Interviewer: The target is a helix-turn-helix domain-containing protein from Hyphomicrobiales, possibly just one domain of it: MKPVPMLPDEIIRIKEAAFRAGVCVRTIRRWNQVHAIGRQSGAGAPLQISAIALEMVMEGDIAALERLRLNDRMHPDVRRYIDRVGVPL
The starting binder is a nanobody: QVQLQESGGGLVQAGGSLRLSCAASGRTSRLYRRGWFRQAPGKEREFVATVGWLSGYIVYADFVKGRFTLSRDNAKNMVYLQMNSLKPEDTAVYYCGAAGAGKEMISPDEVDYWGQGTQVTVSS

Backbone model:
């Protein structure tokens, strides 16, 4: 599964993701393994997580997540999450 | 420490309407999916409608076909189910449900907290 595409302003680190979602870091790693909401440039590099994808997973909105994976940022089902996170389209 | 309290059930004639309400109390800040399931006698509990608490993303079961409308009031910690054009086959106990992070809540197995249920009876 390809990682969701990300713009710089929406990238967060794993501890911030855990804080926002109210879960432990292990749960964020599991979500990334299942949904590919983050990316790494190599072993040991920090995991970069999409704050937009995180919001979708928190509420179980897998359909919106797959639209984001296809970079369909203008679709209303994706835009509601972009607007909540407060980042550019 | 989460309580869900349904109200609004009752007896109604076919073609009529009812509005169900569910009040959440306690530690509700991380209940990111909320909604309704129902259980007819002798049947399994089935998905009716759920909403993403923060996003407002709503999913309806296919049988709803525009007859039911889910809504939420975040400030009052309320979720509502407006049921129109009721049919005798809608007769069931309706349960409010809520779930923590990571769940779409389209299956009873994904529900973390249940209300006590409210009876809806639709007569011919």
How does it sit on the target?

Designer: All three of its loops touch the target, mostly around two helices and the turn beside them. In CDR1, the binder's Arg30 side chain hydrogen-bonds to the backbone of the target's Gly22, while Tyr32 and Arg33 lie against the target's Glu59. In CDR2, the backbones of Trp53, Leu54 and Ser55 all hydrogen-bond to Glu59. Ser55's side chain also bonds to Glu59 and Tyr81, Leu54 covers Arg84, and Tyr57 rests on Asp61 and Arg80. In CDR3, Ala101 meets Trp31, Gly102 pairs backbone to backbone with Val57 and Met58, and Glu104 touches Gly60. Residues are numbered straight along each chain, not by an antibody scheme.

Interviewer: Is any of this measured?

Designer: No. The structures are models, and changes in binding are judged by a structure predictor's confidence in the interface, never at the bench.

Interviewer: The first trial is Leu54Arg+Glu104Met+Glu110Asp. Where does that variant stand relative to the parent in terms of binding?

Designer: Behind it, by prediction, so the parent stays. Leu54 covers the target's Arg84. Arg54 gains a salt bridge with the target's Glu55, but it also brings a positive charge close to Arg84, and that repulsion may cost more than the bridge returns. Met104 still touches Gly60, residue 110 has no steady contact either way, and Tyr57 loses Asp61. With three changes together, the blame can't be assigned.

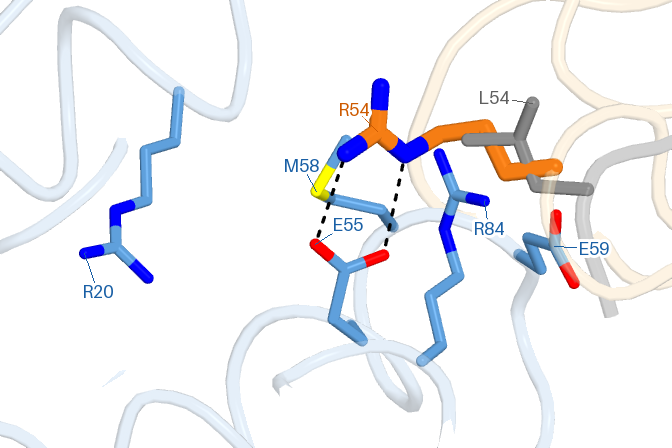
Leu54Arg, with the old side chain in gray, the new one in orange and the target's Arg20, Glu55, Met58, Glu59 and Arg84 in blue. The close-ups each come from a single predicted structure, whose polar contacts are dashed; the description keeps to bonds found in a majority of the models.

Interviewer: Next is Arg30Gln+Tyr32Asn+Tyr57Leu, on that same parent. A stronger binder or a weaker one?

Designer: A much weaker one, the model predicts, and it is dropped. The parent's Arg30 bonds to Gly22, Tyr32 covers Met58 and Glu59, and Tyr57 lies on Asp61 and Arg80. The variant has no reliably placed interface, so its new contacts can't be read. Two aromatic rings disappear at once, which may be the main loss, but the trial doesn't separate the three changes.

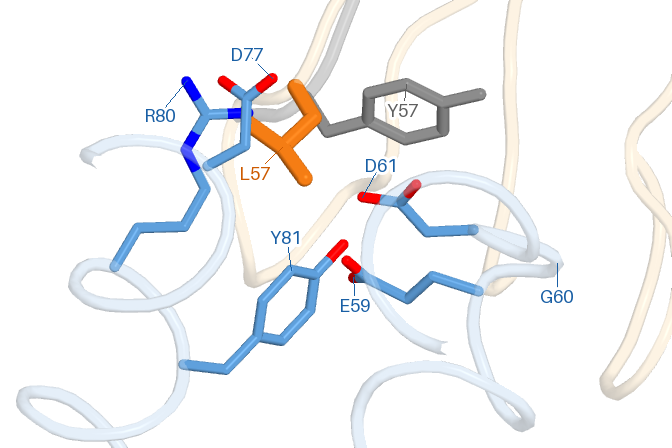
Tyr57Leu laid onto the earlier design's pose, near the target's Glu59, Gly60, Asp61, Asp77, Arg80 and Tyr81.

Interviewer: Gly102Ile is a single change in CDR3. Stronger binder, weaker binder, or no change?

Designer: Weaker binder, by a large predicted margin, so the parent holds. Gly102 has no side chain, and its backbone pairs with the target's Val57 and Met58. The model can't place the isoleucine variant with confidence. A likely reason is bulk: a branched side chain may not fit where the two backbones run so close.

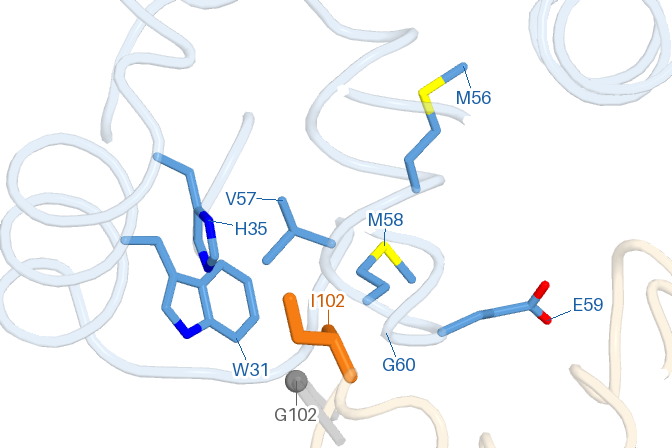
Gly102Ile laid onto the earlier design's pose, near the target's Trp31, His35, Met56, Val57, Met58, Glu59 and Gly60.

Interviewer: Now Arg30Asn+Ala101Pro+Glu110Asp. Is it likely to strengthen binding?

Designer: Yes, likely; the predicted gain is plain, and this variant becomes the parent. Pro101 reaches the target's Val23 as well as Trp31, where Ala101 met only Trp31. That extra nonpolar contact may help. On the other side of the ledger, Asn30 has no steady contact in place of Arg30's bond to Gly22, and Gly102 keeps its pairing with Met58 but not Val57. Position 110 stays clear of the target. The changes arrive together, so proline can't take the credit alone.

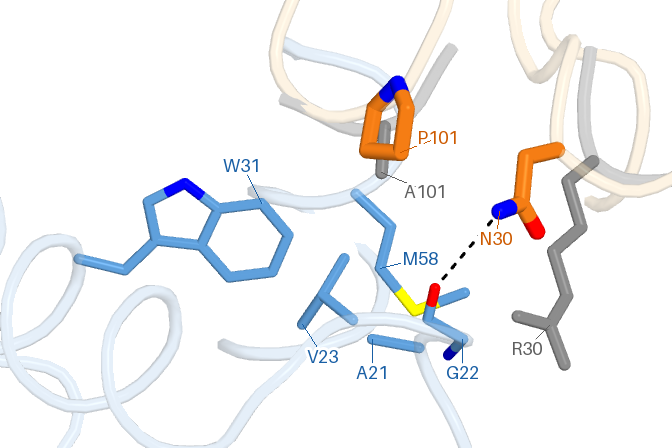
Ala101Pro and Arg30Asn, near the target's Ala21, Gly22, Val23, Trp31 and Met58.

Interviewer: From that new parent, Asn30Leu. Is its effect on affinity positive, negative, or null?

Designer: Negative, and strongly so in the prediction; Asn30 stays. Neither residue makes a steady contact of its own here. The damage appears next door: Tyr32 loses its side-chain hydrogen bond to the backbone of the target's Ala21, and Glu104 comes away from Gly60. Perhaps a greasy side chain suits this polar edge poorly, though the contacts don't show how it disturbs the neighbors.

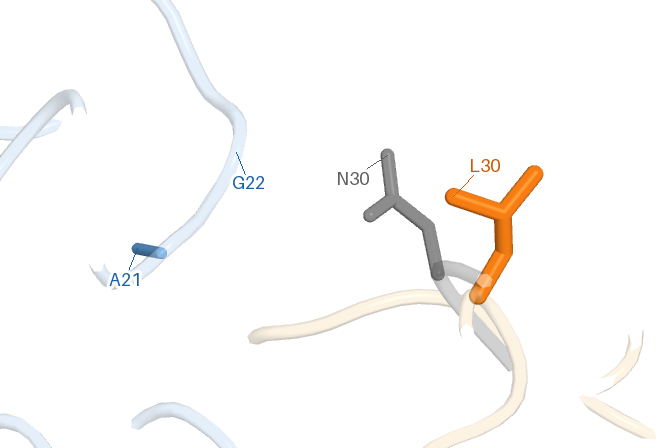
Asn30Leu, near the target's Ala21 and Gly22.

Interviewer: Ser29Ala is one residue earlier in CDR1. How does it compare with the parent?

Designer: Ahead of it, by a plain margin in the prediction, so Ala29 is carried forward. Neither serine nor alanine touches the target. The one contact gained is at Tyr32, which now also lies against Ala21. The change may act through the loop, but the contacts don't really explain the gain.

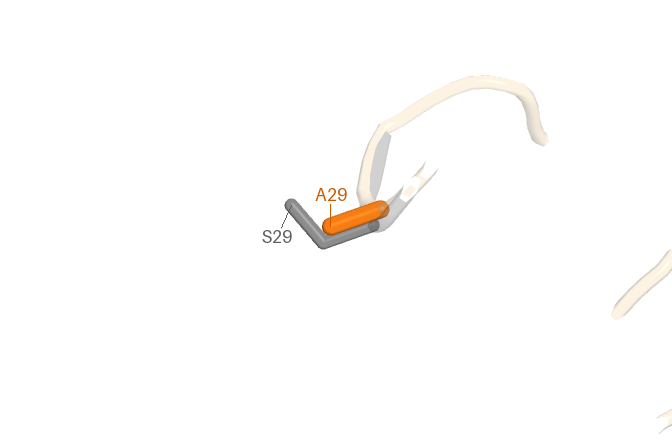
Ser29Ala, with no target residue close enough to be drawn.

Interviewer: With Ala29 in the parent, Lys103Trp puts a large aromatic in CDR3. Stronger or weaker?

Designer: Weaker, according to the model, and it isn't kept. Lys103 only grazes the target's Met58, Glu59 and Gly60. Trp103 also grazes Val57, yet settles into no firm contact. Meanwhile, Asn30 loses the side-chain bond it makes to Gly22's backbone in this parent. Added size seems to buy little at this spot.

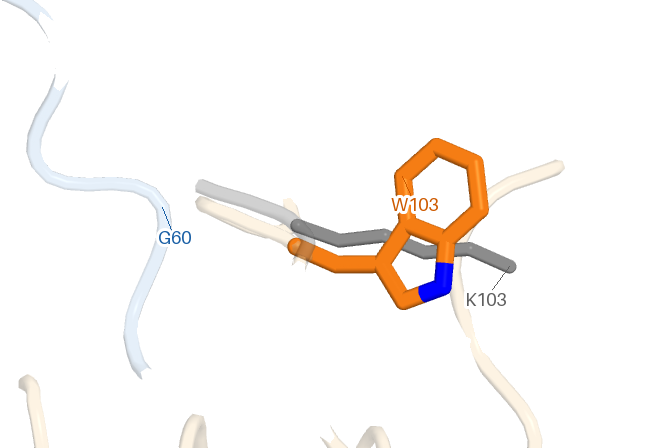
Lys103Trp, near the target's Gly60.

Interviewer: Gly102Ser is a gentler change than isoleucine. Which bin: stronger, weaker, or no change?

Designer: Weaker, as predicted, though not by the large margin seen with isoleucine. Gly102 stays. Ser102 keeps the backbone pairing with Met58, regains Val57 and touches Trp31. Against that, Tyr32 loses Ala21 and Glu104 loses Gly60. Even a small side chain may crowd this close approach.

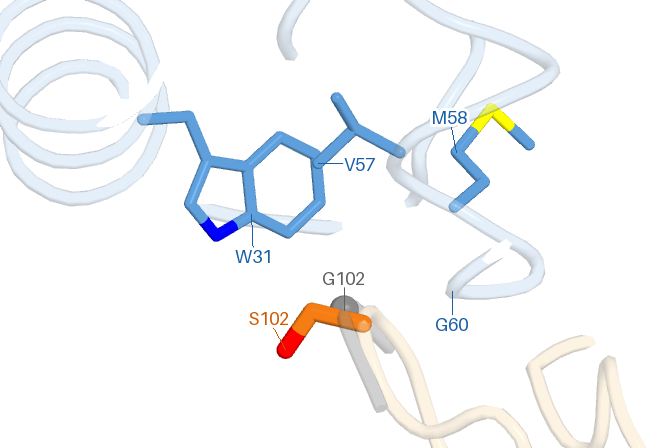
Gly102Ser, near the target's Trp31, Val57, Met58 and Gly60.

Interviewer: Gly52Ser is in CDR2. Is it likely to strengthen binding?

Designer: No, it probably weakens it, and the predicted drop is large. The parent keeps Gly52, which only skims the target's Glu59. With serine, no trustworthy interface comes out of the model. Added bulk beside the loop's Glu59 contacts is a plausible cause.

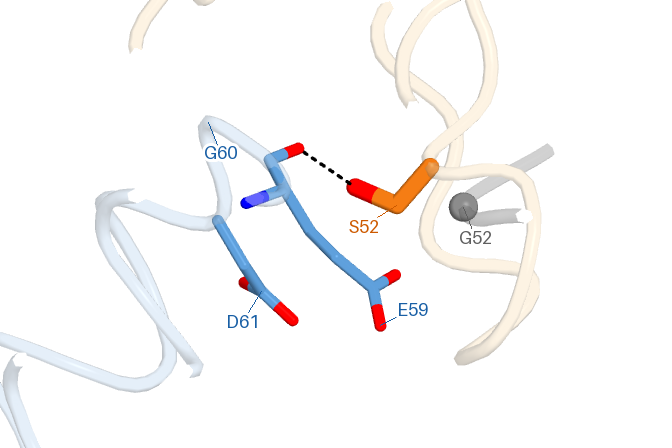
Gly52Ser, near the target's Glu59, Gly60 and Asp61.

Interviewer: What about Ser55Glu: positive, negative, or null?

Designer: Negative, with a large predicted loss, so Ser55 remains. Its backbone and side chain both hydrogen-bond to the target's Glu59, and it lies on Tyr81. The variant's placement is too uncertain to read, but glutamate would set a negative charge against the negative Glu59, and repulsion is the likely problem.

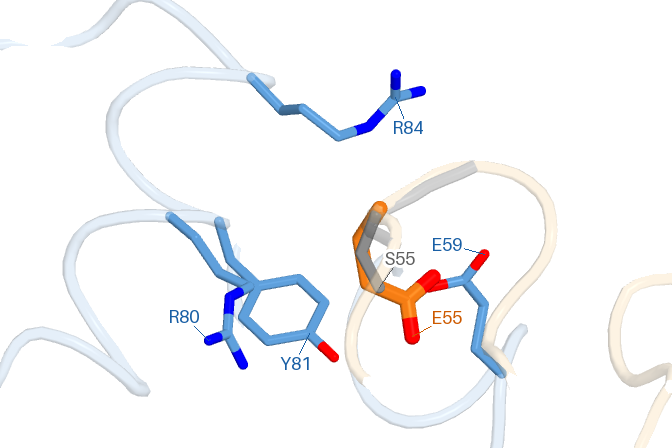
Ser55Glu laid onto the earlier design's pose, near the target's Glu59, Arg80, Tyr81 and Arg84.

Interviewer: The next trial is Tyr32Lys+Pro101Ala+Ile106Lys. Where does it stand?

Designer: Far behind the parent in the prediction, and it is set aside. Tyr32 bonds to Ala21's backbone and covers Ala21, Met58 and Glu59; Lys32 keeps only Met58. Ala101 gives up Val23 but keeps Trp31, and residue 106 touches nothing steadily before or after. The whole pose shifts, costing Asn30, Trp53 and Glu104 their contacts as well. Losing the aromatic ring may matter most, but the changes aren't separated.

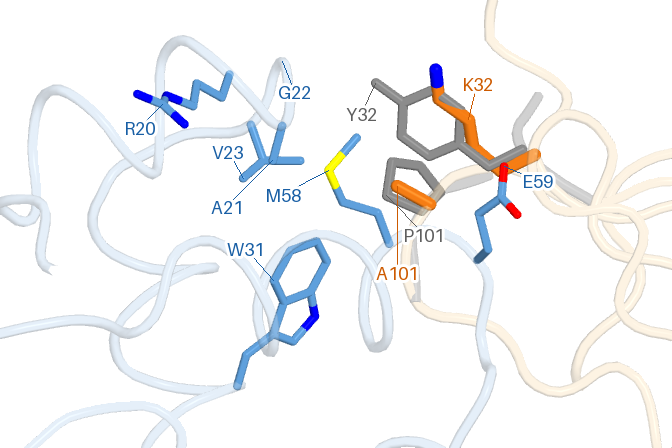
Tyr32Lys and Pro101Ala, near the target's Arg20, Ala21, Gly22, Val23, Trp31, Met58 and Glu59.

Interviewer: Leu54Pro swaps one nonpolar residue for another. Stronger or weaker?

Designer: Much weaker, the model expects, so Leu54 stays. Pro54 still covers the target's Glu59 and Arg84, but the backbone hydrogen bond to Glu59 is gone. Proline has no backbone N-H to offer and stiffens the chain, which may explain it. The pose shifts too, and Asn30 and Tyr32 lose their bonds to Gly22 and Ala21.

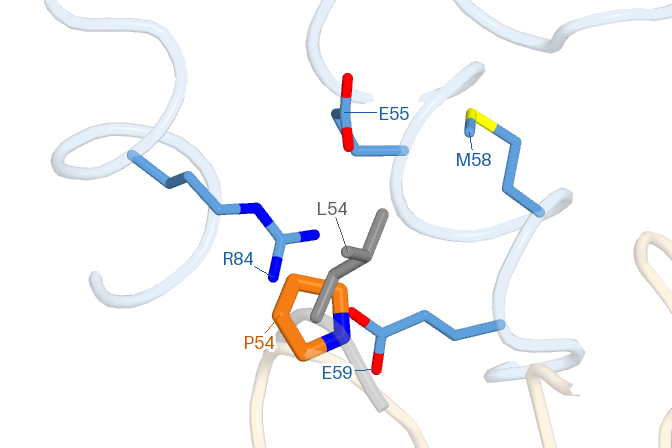
Leu54Pro, near the target's Glu55, Met58, Glu59 and Arg84.

Interviewer: Ser55Asn+Gly102Arg+Lys103Arg: stronger, weaker, or no change?

Designer: Weaker, and by a wide predicted margin; the parent survives. Ser55 and Gly102 both hold hydrogen bonds to the target, to Glu59 and Met58, while Lys103 merely grazes it. The variant gives no dependable pose. Arginine's bulk at 102 is a reasonable suspect, but the trial can't single it out.

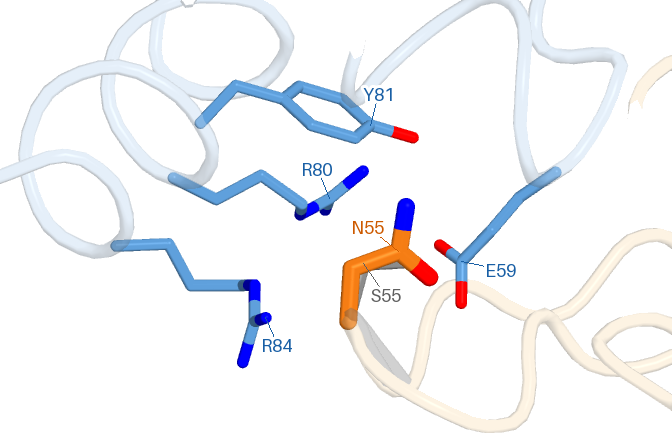
Ser55Asn laid onto the earlier design's pose, near the target's Glu59, Arg80, Tyr81 and Arg84.

Interviewer: Gly52Ala adds just one methyl group. Is it likely to help?

Designer: No, it probably hurts, with a large predicted loss, and Gly52 is retained. Ala52 actually makes firmer contact with the target's Glu59, and Arg33 gains a side-chain bond to Glu59's backbone. Only Tyr32's contact with Ala21 is lost. That tally doesn't account for so big a drop; crowding is a guess that would also fit serine's result here.

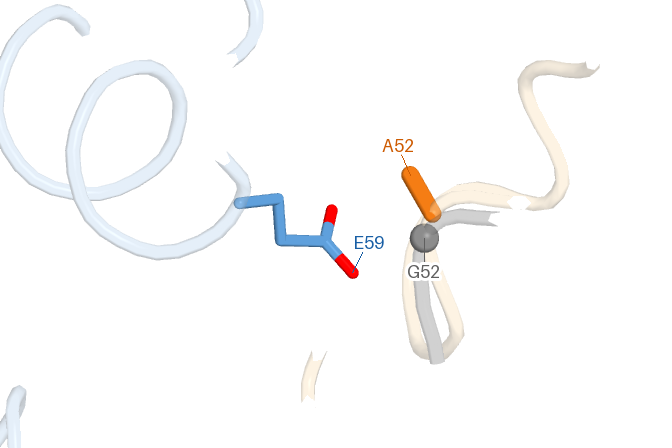
Gly52Ala, near the target's Glu59.

Interviewer: Tyr32Arg brings a positive charge toward acidic residues. Positive, negative, or null?

Designer: Negative, and heavily so by prediction, so the parent keeps Tyr32. Arg32 does form salt bridges with the target's Glu55 and Glu59, and still covers Met58. But the bond to Ala21's backbone goes, along with Asn30's to Gly22, Tyr57's contact with Arg80 and Pro101's with Val23. The new charge pairs apparently don't replace what the aromatic ring provides.

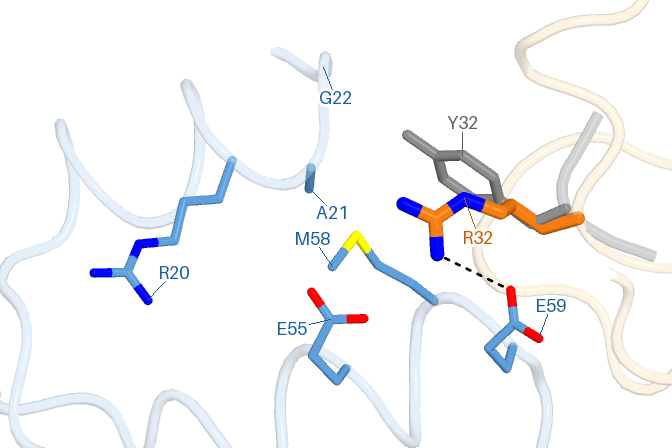
Tyr32Arg, near the target's Arg20, Ala21, Gly22, Glu55, Met58 and Glu59.

Interviewer: And Tyr32Leu, which stays nonpolar but drops the ring and hydroxyl?

Designer: Far behind the parent again, in the model's estimate, and not adopted. Its interface can't be placed reliably. Leucine can't make tyrosine's side-chain hydrogen bond to Ala21, and it has no flat ring to spread over Met58, so greasiness alone seems insufficient.

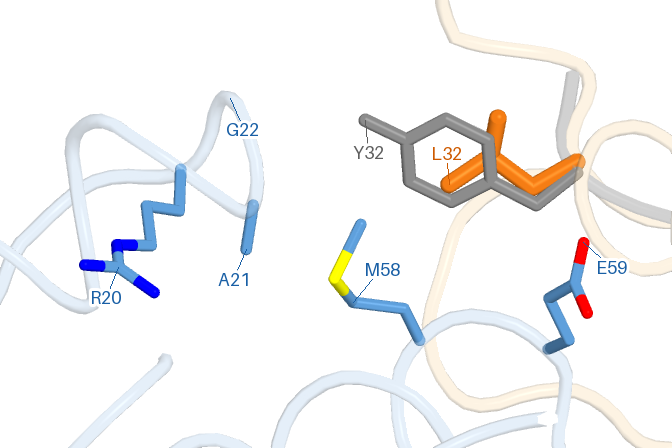
Tyr32Leu laid onto the earlier design's pose, near the target's Arg20, Ala21, Gly22, Met58 and Glu59.

Interviewer: So which design finishes best?

Designer: The parent that came out of Ser29Ala. It carries Ser29Ala+Arg30Asn+Ala101Pro+Glu110Asp and is predicted to bind far better than the start, though confidence in its interface is only moderate. The final sequence: QVQLQESGGGLVQAGGSLRLSCAASGRTANLYRRGWFRQAPGKEREFVATVGWLSGYIVYADFVKGRFTLSRDNAKNMVYLQMNSLKPEDTAVYYCGAAGPGKEMISPDDVDYWGQGTQVTVSS

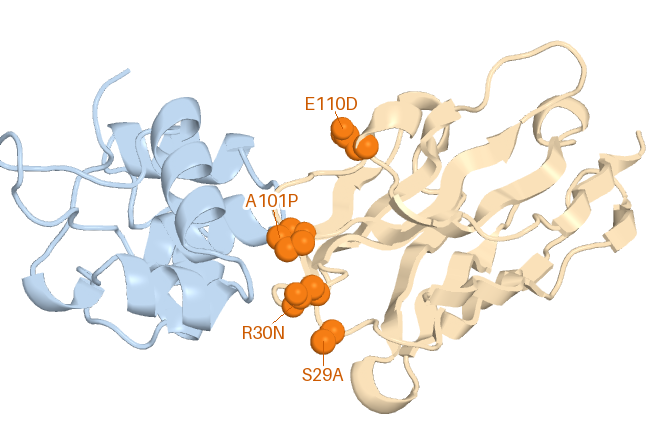
The whole final complex, with the target in pale blue, the binder in pale orange and the side chains that differ from the start as orange spheres.

Interviewer: What does this target want from a binder?

Designer: The predictions favor a CDR2 built around the target's Glu59. That means glycine at 52, leucine at 54 and a small, uncharged serine at 55; avoid proline at 54 and an acid at 55. Arginine at 54 also looks unhelpful, though it was tried only alongside other changes.

In CDR1, they favor tyrosine at 32, where its ring and hydroxyl serve Ala21, Met58 and Glu59 together. Asparagine, lysine, arginine and leucine all fall far short there, the first two in combined trials. Position 30 suits polar asparagine better than leucine, and alanine does well at 29 for reasons the contacts leave open.

In CDR3, they favor glycine at 102, close against Val57 and Met58, with no side chain in the way. Proline at 101 is a promising partner for Val23 and Trp31, but its benefit was never isolated. At 103, a bulky tryptophan is best avoided. The broader lesson is that a new contact, even a salt bridge, is a poor trade if it disturbs the contacts already in place.